Mutating a nanobody against 5-carboxymethyl-2-hydroxymuconate isomerase

The target is a 5-carboxymethyl-2-hydroxymuconate isomerase from Nitrospirota. The site consists mostly of β-strands and their connecting loops, with a mix of hydrophobic and charged side chains.

Target sequence: MPHVVIESTGELQAVYQAFAPMLQRTEGEIVKVQECYLAKSGREALLDAVVIEQGTARSFFIQLKRHETTITVRLLPATDPEKTPAVKKAMALVAGLIRKVYPASRYGKTNLQEYLESPVSM

Starting nanobody (VHH): QVQLVESGGGLVQAGDSLRLSCAASGRTSSILAIAWFRQAPGKEREFVAAIFWDDDKTYYADSVRGRFTISKDNAKNTVNLRMNSLKSEDTAIYYCAALGPRANGPITDPGIYSYWGQGTQVTVSS

Backbone model:
């Protein structure tokens, strides 16, 4: 399963407040993250994503969970999209937002390394 | 929510050009893409072309590639279909349709489009 762990003690409220719709376009695909929903607890958020790849639209939610020392980026099981490169790019955009909000944070465990921005591009 | 109005249809001769317009109104911020479909008598609706609302990425059916051009005018919230080198096989009712933000499936599938116009007739006489 695609995932990114971000080592941070930061709260999701700041990620929510910094969120603005994100659009990434590359050859043959569109990746858009359109909305962020923060749970009342502040420990979970959902990001509404859509990708268009090879003439097919896929809509799904990306789930953020805050743990004691980490924030995890995963696909929400209830929307369970096909794990295509475009879906993984959407997850990387969300991970990048967290890193922008918390620039001292760093990537921990992940299977999406090839999609993540280099730390020096921060 | 989203209203779509087509215009520009008519009767033309084979080889002529024609320009269709699709005016979008309402909650247009929810539109991911606008597409044209067409339906000839006794046939199913078929995909013609699509353009993405937030950029200029376009898709075309093979039967119209090189002859038809889809474009958008952001100032007027309209999508245009310029049809060149028309053939009798292009005779159909042309519909514009809007792809909403929770679409799943091929963009050529009319079933994933949330909003539809009423259609405009294009007739190409040989």
């Amino acid at each position: 399963m695609p995932h990114v762990v971000i080592e941070s003690t930061g709260e999701l409220q700041a990620v929510y407040q910094a969120f603005a719709p994100m659009l990434q376009r590359t050859e043959g695909e569109i990746v858009k993250v359109q909305e962020c929903y923060l749970a009342k607890s502040g420990r979970e958020a959902l990001l509404d994503a859509v990708v268009i790849e090879q003439g097919t639209a896929r809509s799904f939610f990306i789930q953020l969970k805050r743990h004691e020392t980490t924030i995890t980026v995963r696909l929400l099981p209830a929307t369970d999209p096909e794990k295509t490169p475009a879906v993984k790019k959407a997850m990387a955009l969300v991970a990048g937002l967290i890193r922008k909000v918390y620039p001292a944070s760093r990537y921990g465990k992940t299977n999406l390394q090839e999609y993540l921005e280099s730390p020096v591009s921060m | 929510q989203v209203q779509l109005v087509e215009s520009g249809g008519g009767l033309v001769q084979a080889g002529d050009s024609l320009r269709l317009s699709c005016a979008a109104s309402g909650r247009t911020s929810s539109i991911l893409a606008i597409a044209w479909f067409r339906q000839a008598p006794g046939k199913e609706r078929e995909f013609v072309a699509a353009i993405f609302w937030d950029d200029d990425k376009t898709y075309y059916a093979d039967s119209v590639r090189g002859r038809f051009t889809i474009s958008k005018d952001n100032a007027k919230n309209t999508v245009n279909l310029r049809m060149n080198s028309l053939k009798s096989e292009d005779t159909a009712i042309y519909y514009c349709a809007a792809l909403g933000p929770r679409a799943n499936g091929p963009i050529t599938d009319p079933g994933i489009y949330s909003y539809w116009g009423q259609g405009t007739q294009v007739t190409v006489s040989s």

Residues are numbered sequentially along each chain, not by an antibody scheme. All structures and binding effects here are computed, not measured. Each variant is built on, and compared with, the best design so far.

1. L99I/R102T changes two CDR3 residues: L99 grazes target I52, and R102 forms a salt bridge with target D48. Introduced into the binder, the pair gives a predicted affinity that is severely compromised. No reliable pose emerges. Threonine cannot replace the salt bridge, but the β-branched isoleucine could also be responsible.

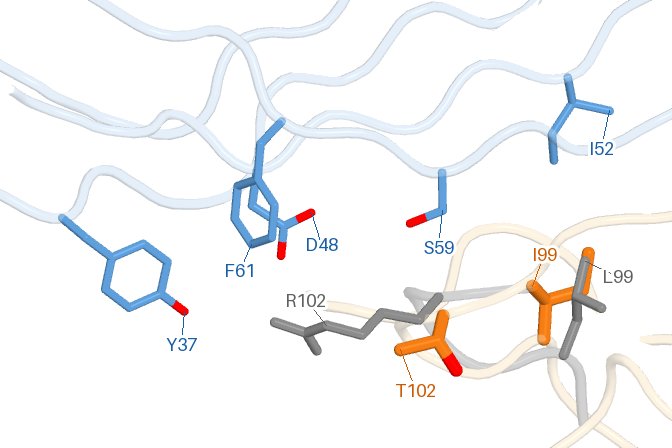
R102T and L99I near target D48, I52, S59 and F61, with old side chains in gray, new ones in orange and target residues in blue. In every panel, a dashed line is a polar contact in that particular model; the text goes by what most predictions agree on, which may be fewer bonds.

2. A103E replaces a CDR3 alanine that lightly touches target A57, R58 and S59. Under this mutation, predicted binding is worse. Glutamate makes the same marginal contacts and no salt bridge with R58, so it may bring a charge to the interface without compensation.

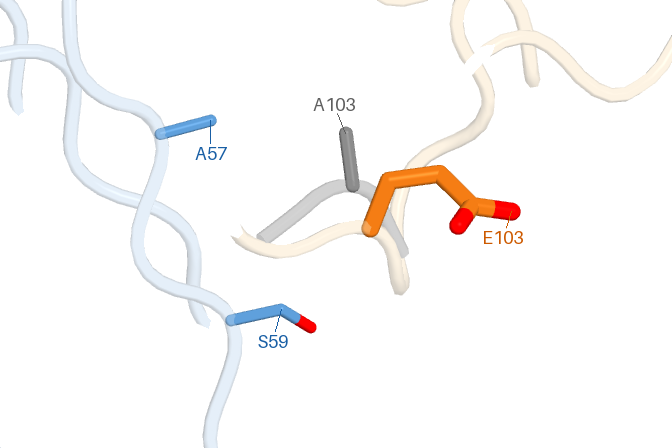
A103E beside target A57 and S59.

3. D54E/D55T alters CDR2, where D54 pairs with target K32 and D55 packs against and pairs with target R25. This variant is predicted to be better able to bind, and it is carried forward. E54 keeps the K32 salt bridge and adds a hydrogen bond from its backbone to R25, while T55 retains the packing without the charge. The loop may sit more comfortably, though the credit cannot be divided.

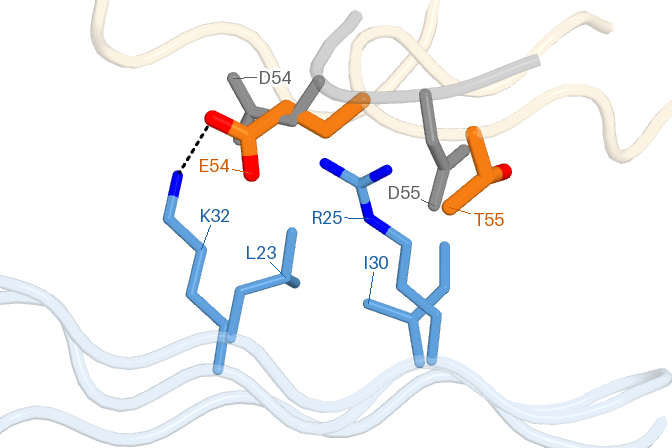
D54E and D55T with target L23, R25, I30 and K32.

4. G105S adds a side chain to a CDR3 glycine whose backbone hydrogen-bonds to that of target A57. The computed affinity is severely compromised, and the complex has no dependable pose. Such main-chain pairing probably needs either the close approach or the backbone angles that glycine allows.

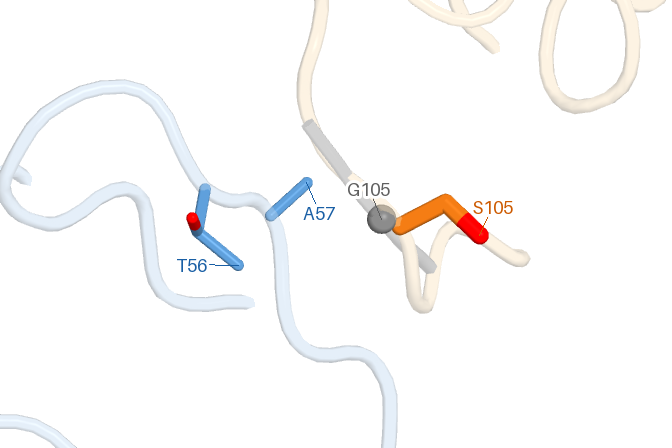
G105S next to target T56 and A57.

5. R102N/P106A replaces the arginine that pairs with target D48 and packs on F61, along with a proline that skims target G55 and T56. Under these mutations, modelled binding is worse. N102 only brushes D48 and S59, while A106 touches what proline did. The lost arginine contacts are a likely cause, although a looser loop may contribute.

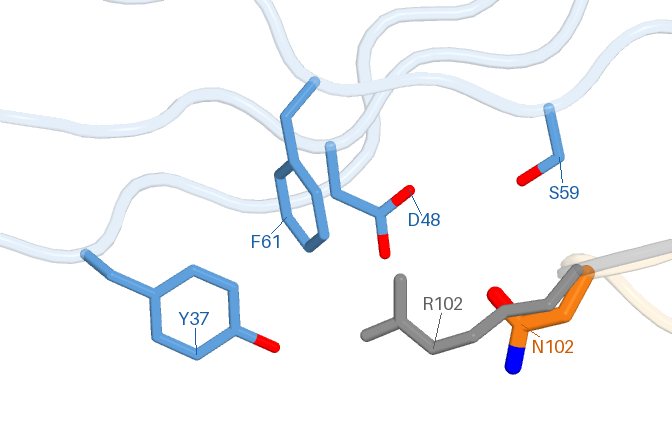
R102N with target Y37, D48, S59 and F61.

6. P101S changes a CDR3 proline whose backbone hydrogen-bonds to target Q34 and S59. The variant is expected to leave the binder about as able to bind, and proline stays. Serine keeps the Q34 bond but not the one to S59, suggesting that neither that bond nor the ring is essential.

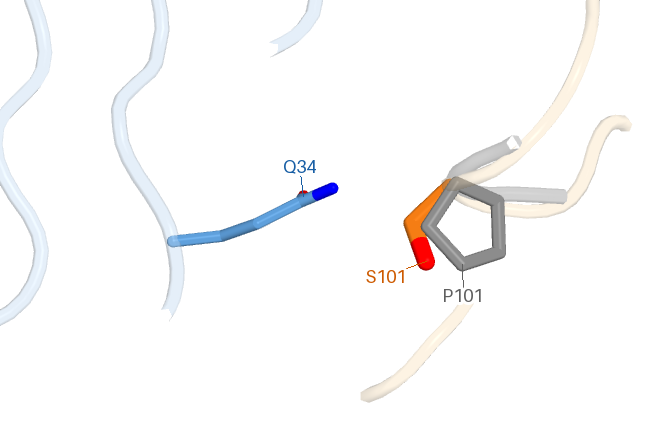
P101S beside target Q34.

7. F52L/D56G returns to CDR2, where F52 packs on target I30 and I52, and D56 has no lasting target contact. Together they give a greatly improved predicted affinity, and both are kept. L52 packs on the same isoleucines, G56 makes no steady contact, and binder K57 now rests on target G28. A smaller hydrophobe, a more flexible turn or the removal of a charge near target E27 and E29 could each help the loop settle.

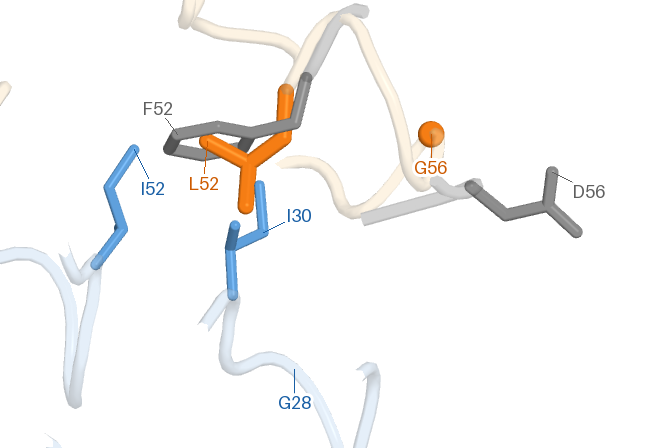
F52L and D56G with target G28, I30 and I52.

8. L99Q replaces a leucine that only just reaches target I52 and A57. Under L99Q, predicted binding is much worse. Glutamine makes the same faint contacts, so these do not explain the result. Leucine may support the shape of CDR3, which would also fit the outcome of the variant containing L99I.

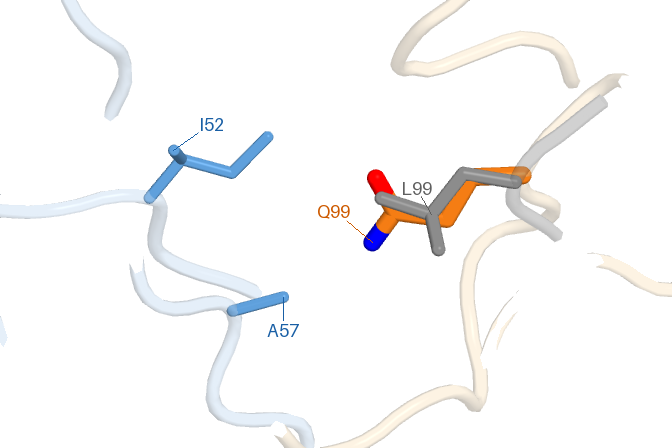
L99Q near target I52 and A57.

9. R102W/A103Y puts aromatics in place of the arginine contacting target D48 and F61 and the alanine lying near target A57 to S59. The variant is predicted to be far less able to bind. W102 packs on target S59, F60, F61 and T79, and the Y103 backbone bonds to S59, but binder L32 loses its packing on target I52 and binder N104 its packing on S59. The added bulk may displace the loop, though this variant alone cannot say which ring matters.

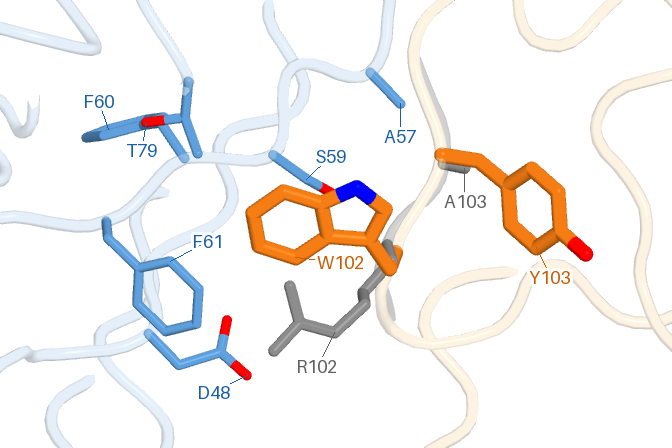
R102W and A103Y with target D48, A57, S59, F60, F61 and T79.

10. Y59L/G105M changes a CDR2 tyrosine that lies against target G55 and the glycine paired with target A57. The predicted affinity is severely compromised, with no credible pose. Since G105S alone had a similar effect, losing glycine may be explanation enough, and the contribution of Y59L remains unknown.

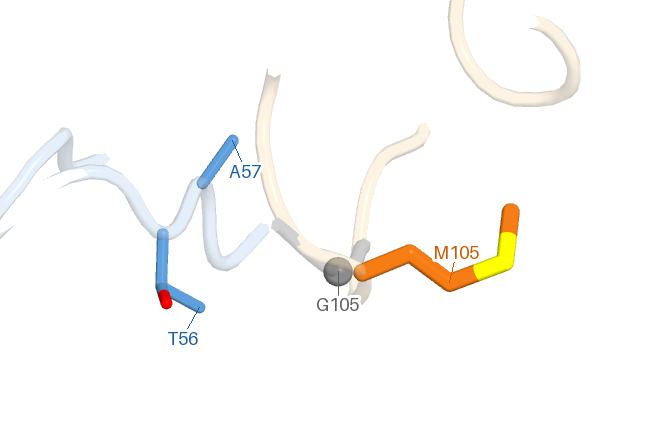
G105M beside target T56 and A57.

11. R102W alone replaces the arginine that pairs with target D48 and packs on F61. Under R102W, modelled binding is better, and the mutation is retained. Tryptophan packs across target D48, S59, F60, F61 and T79, and the binder's A103 backbone gains a hydrogen bond to S59, although binder L32 again leaves target I52. Broad packing apparently outweighs the salt bridge, something the short threonine and asparagine could not offer. The comparison also points to A103Y as the liability in variant 9.

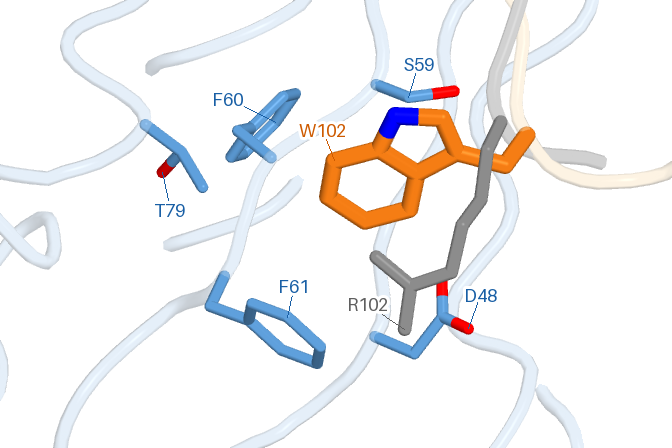
R102W with target D48, S59, F60, F61 and T79.

12. E54D/G105K shortens the glutamate, which by now packs on target L23 and bonds through its backbone to R25, and replaces the glycine paired with target A57. The variant is expected to be much less able to bind. D54 forms a salt bridge with target K32, and K105 preserves the A57 bond. However, the binder loses the contacts of K57 with target E29, P101 with Q34 and W102 with D48. Both loops seem to shift, and the earlier variants make G105K the stronger suspect.

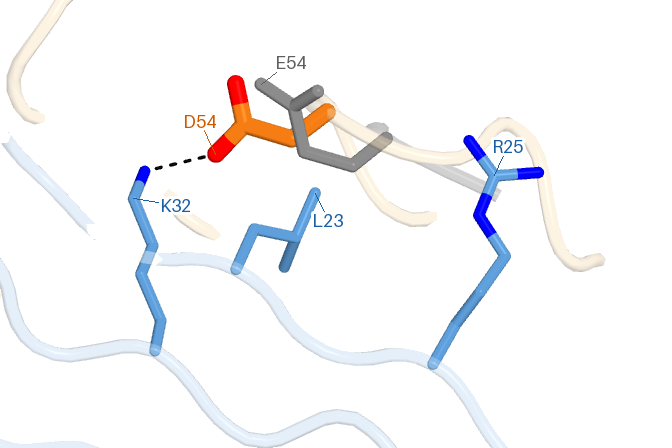
E54D with target L23, R25 and K32.

13. T55D/P101F replaces a threonine that packs on target R25 and G28 and hydrogen-bonds to the G28 backbone, plus the proline whose backbone bonds to target Q34. The computed affinity is heavily compromised. D55 lies on R25 and I30 without a salt bridge, F101 packs on Q34 and D48, and binder K57 leaves target E29. Despite new CDR1 contacts, the hydrogen bonds to G28 and Q34 are gone, and either loss could matter.

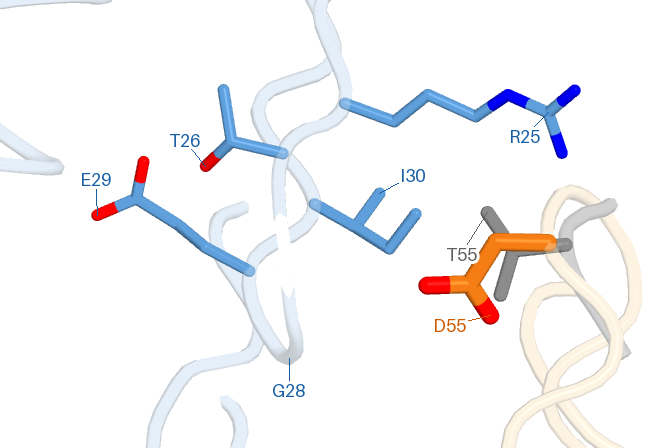
T55D with target R25, T26, G28, E29 and I30.

14. K57Q/G105R changes the lysine resting on target G28 and E29 and the glycine paired with target A57. Under these mutations, predicted binding is much worse. R105 keeps the backbone bond, but Q57 retains only G28, and binder T55 moves from target G28 to I30. Every replacement of G105 has accompanied a large predicted loss, so K57Q cannot be judged separately.

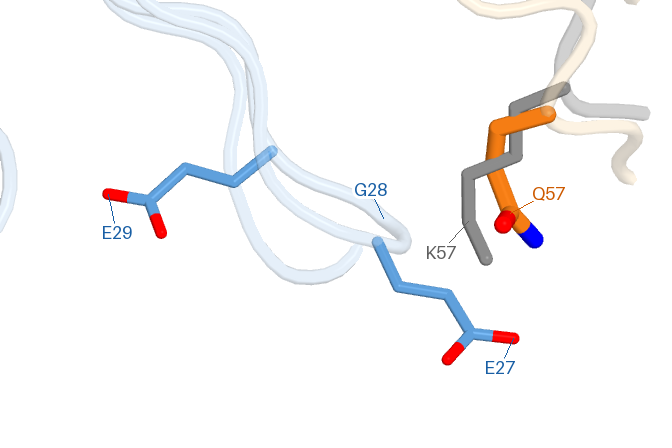
K57Q near target E27, G28 and E29.

15. T55H replaces the threonine that packs on target R25 and G28 and bonds to the G28 backbone. The variant is predicted to be less able to bind, so threonine stays. Histidine packs on R25 and I30 and bonds to the backbones of target T26 and G28. Other contacts appear too, but the packing of residue 55 on G28 and of binder K57 on target E29 is lost. As with aspartate, a poorer fit to this target loop may be the cost.

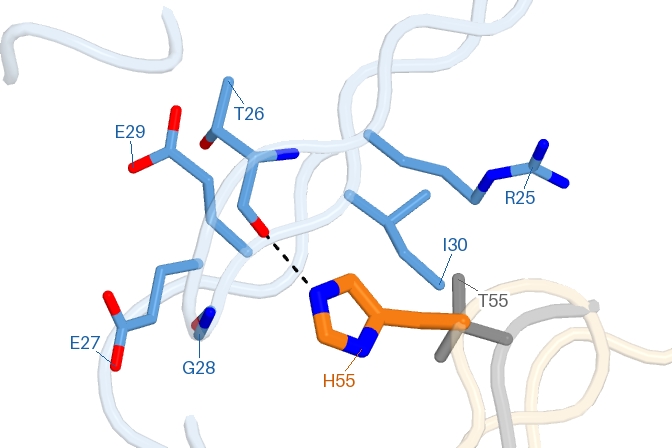
T55H with target R25, T26, E27, G28, E29 and I30.

The best design overall is variant 11, carrying F52L/D54E/D55T/D56G/R102W. It is predicted to bind far better than the starting nanobody, with a confidently modelled interface.

Final sequence: QVQLVESGGGLVQAGDSLRLSCAASGRTSSILAIAWFRQAPGKEREFVAAILWETGKTYYADSVRGRFTISKDNAKNTVNLRMNSLKSEDTAIYYCAALGPWANGPITDPGIYSYWGQGTQVTVSS

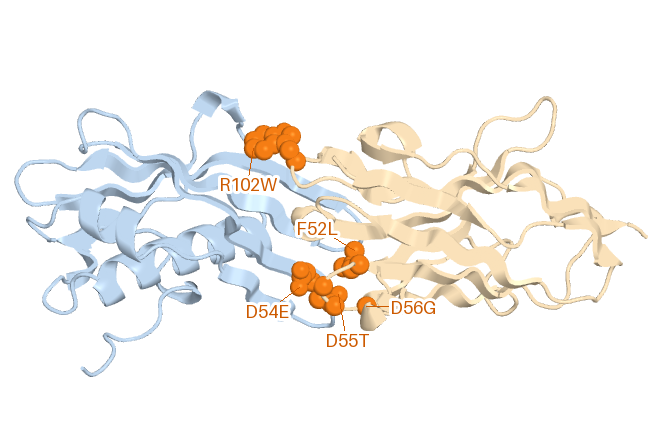
The final complex, with the target in pale blue, the binder in pale orange and side chains that differ from the start as orange spheres.

Against this target, the predictions favor a CDR3 that hydrogen-bonds along the target's main chain, with binder A103 and N104 meeting S59, G105 meeting A57, and I107 meeting G55. They favor glycine at binder position 105, a small alanine at 103, leucine at 99, and a broad aromatic at 102 to cover the patch around target F61. Position 101 accepts proline or serine.

In CDR2, they favor L52 against target I52, E54 beside target L23 and R25, and a compact, neutral T55 against target G28, together with G56. Most of these arrived in pairs, so their individual worth is uncertain. Binder L32, K57 and Y59 complete the packing on target V50, E29 and G55, respectively. The changes to avoid are a side chain at 105, bulk or negative charge at 103, glutamine at 99 and histidine at 55. Extra contacts or salt bridges do not by themselves improve predicted binding.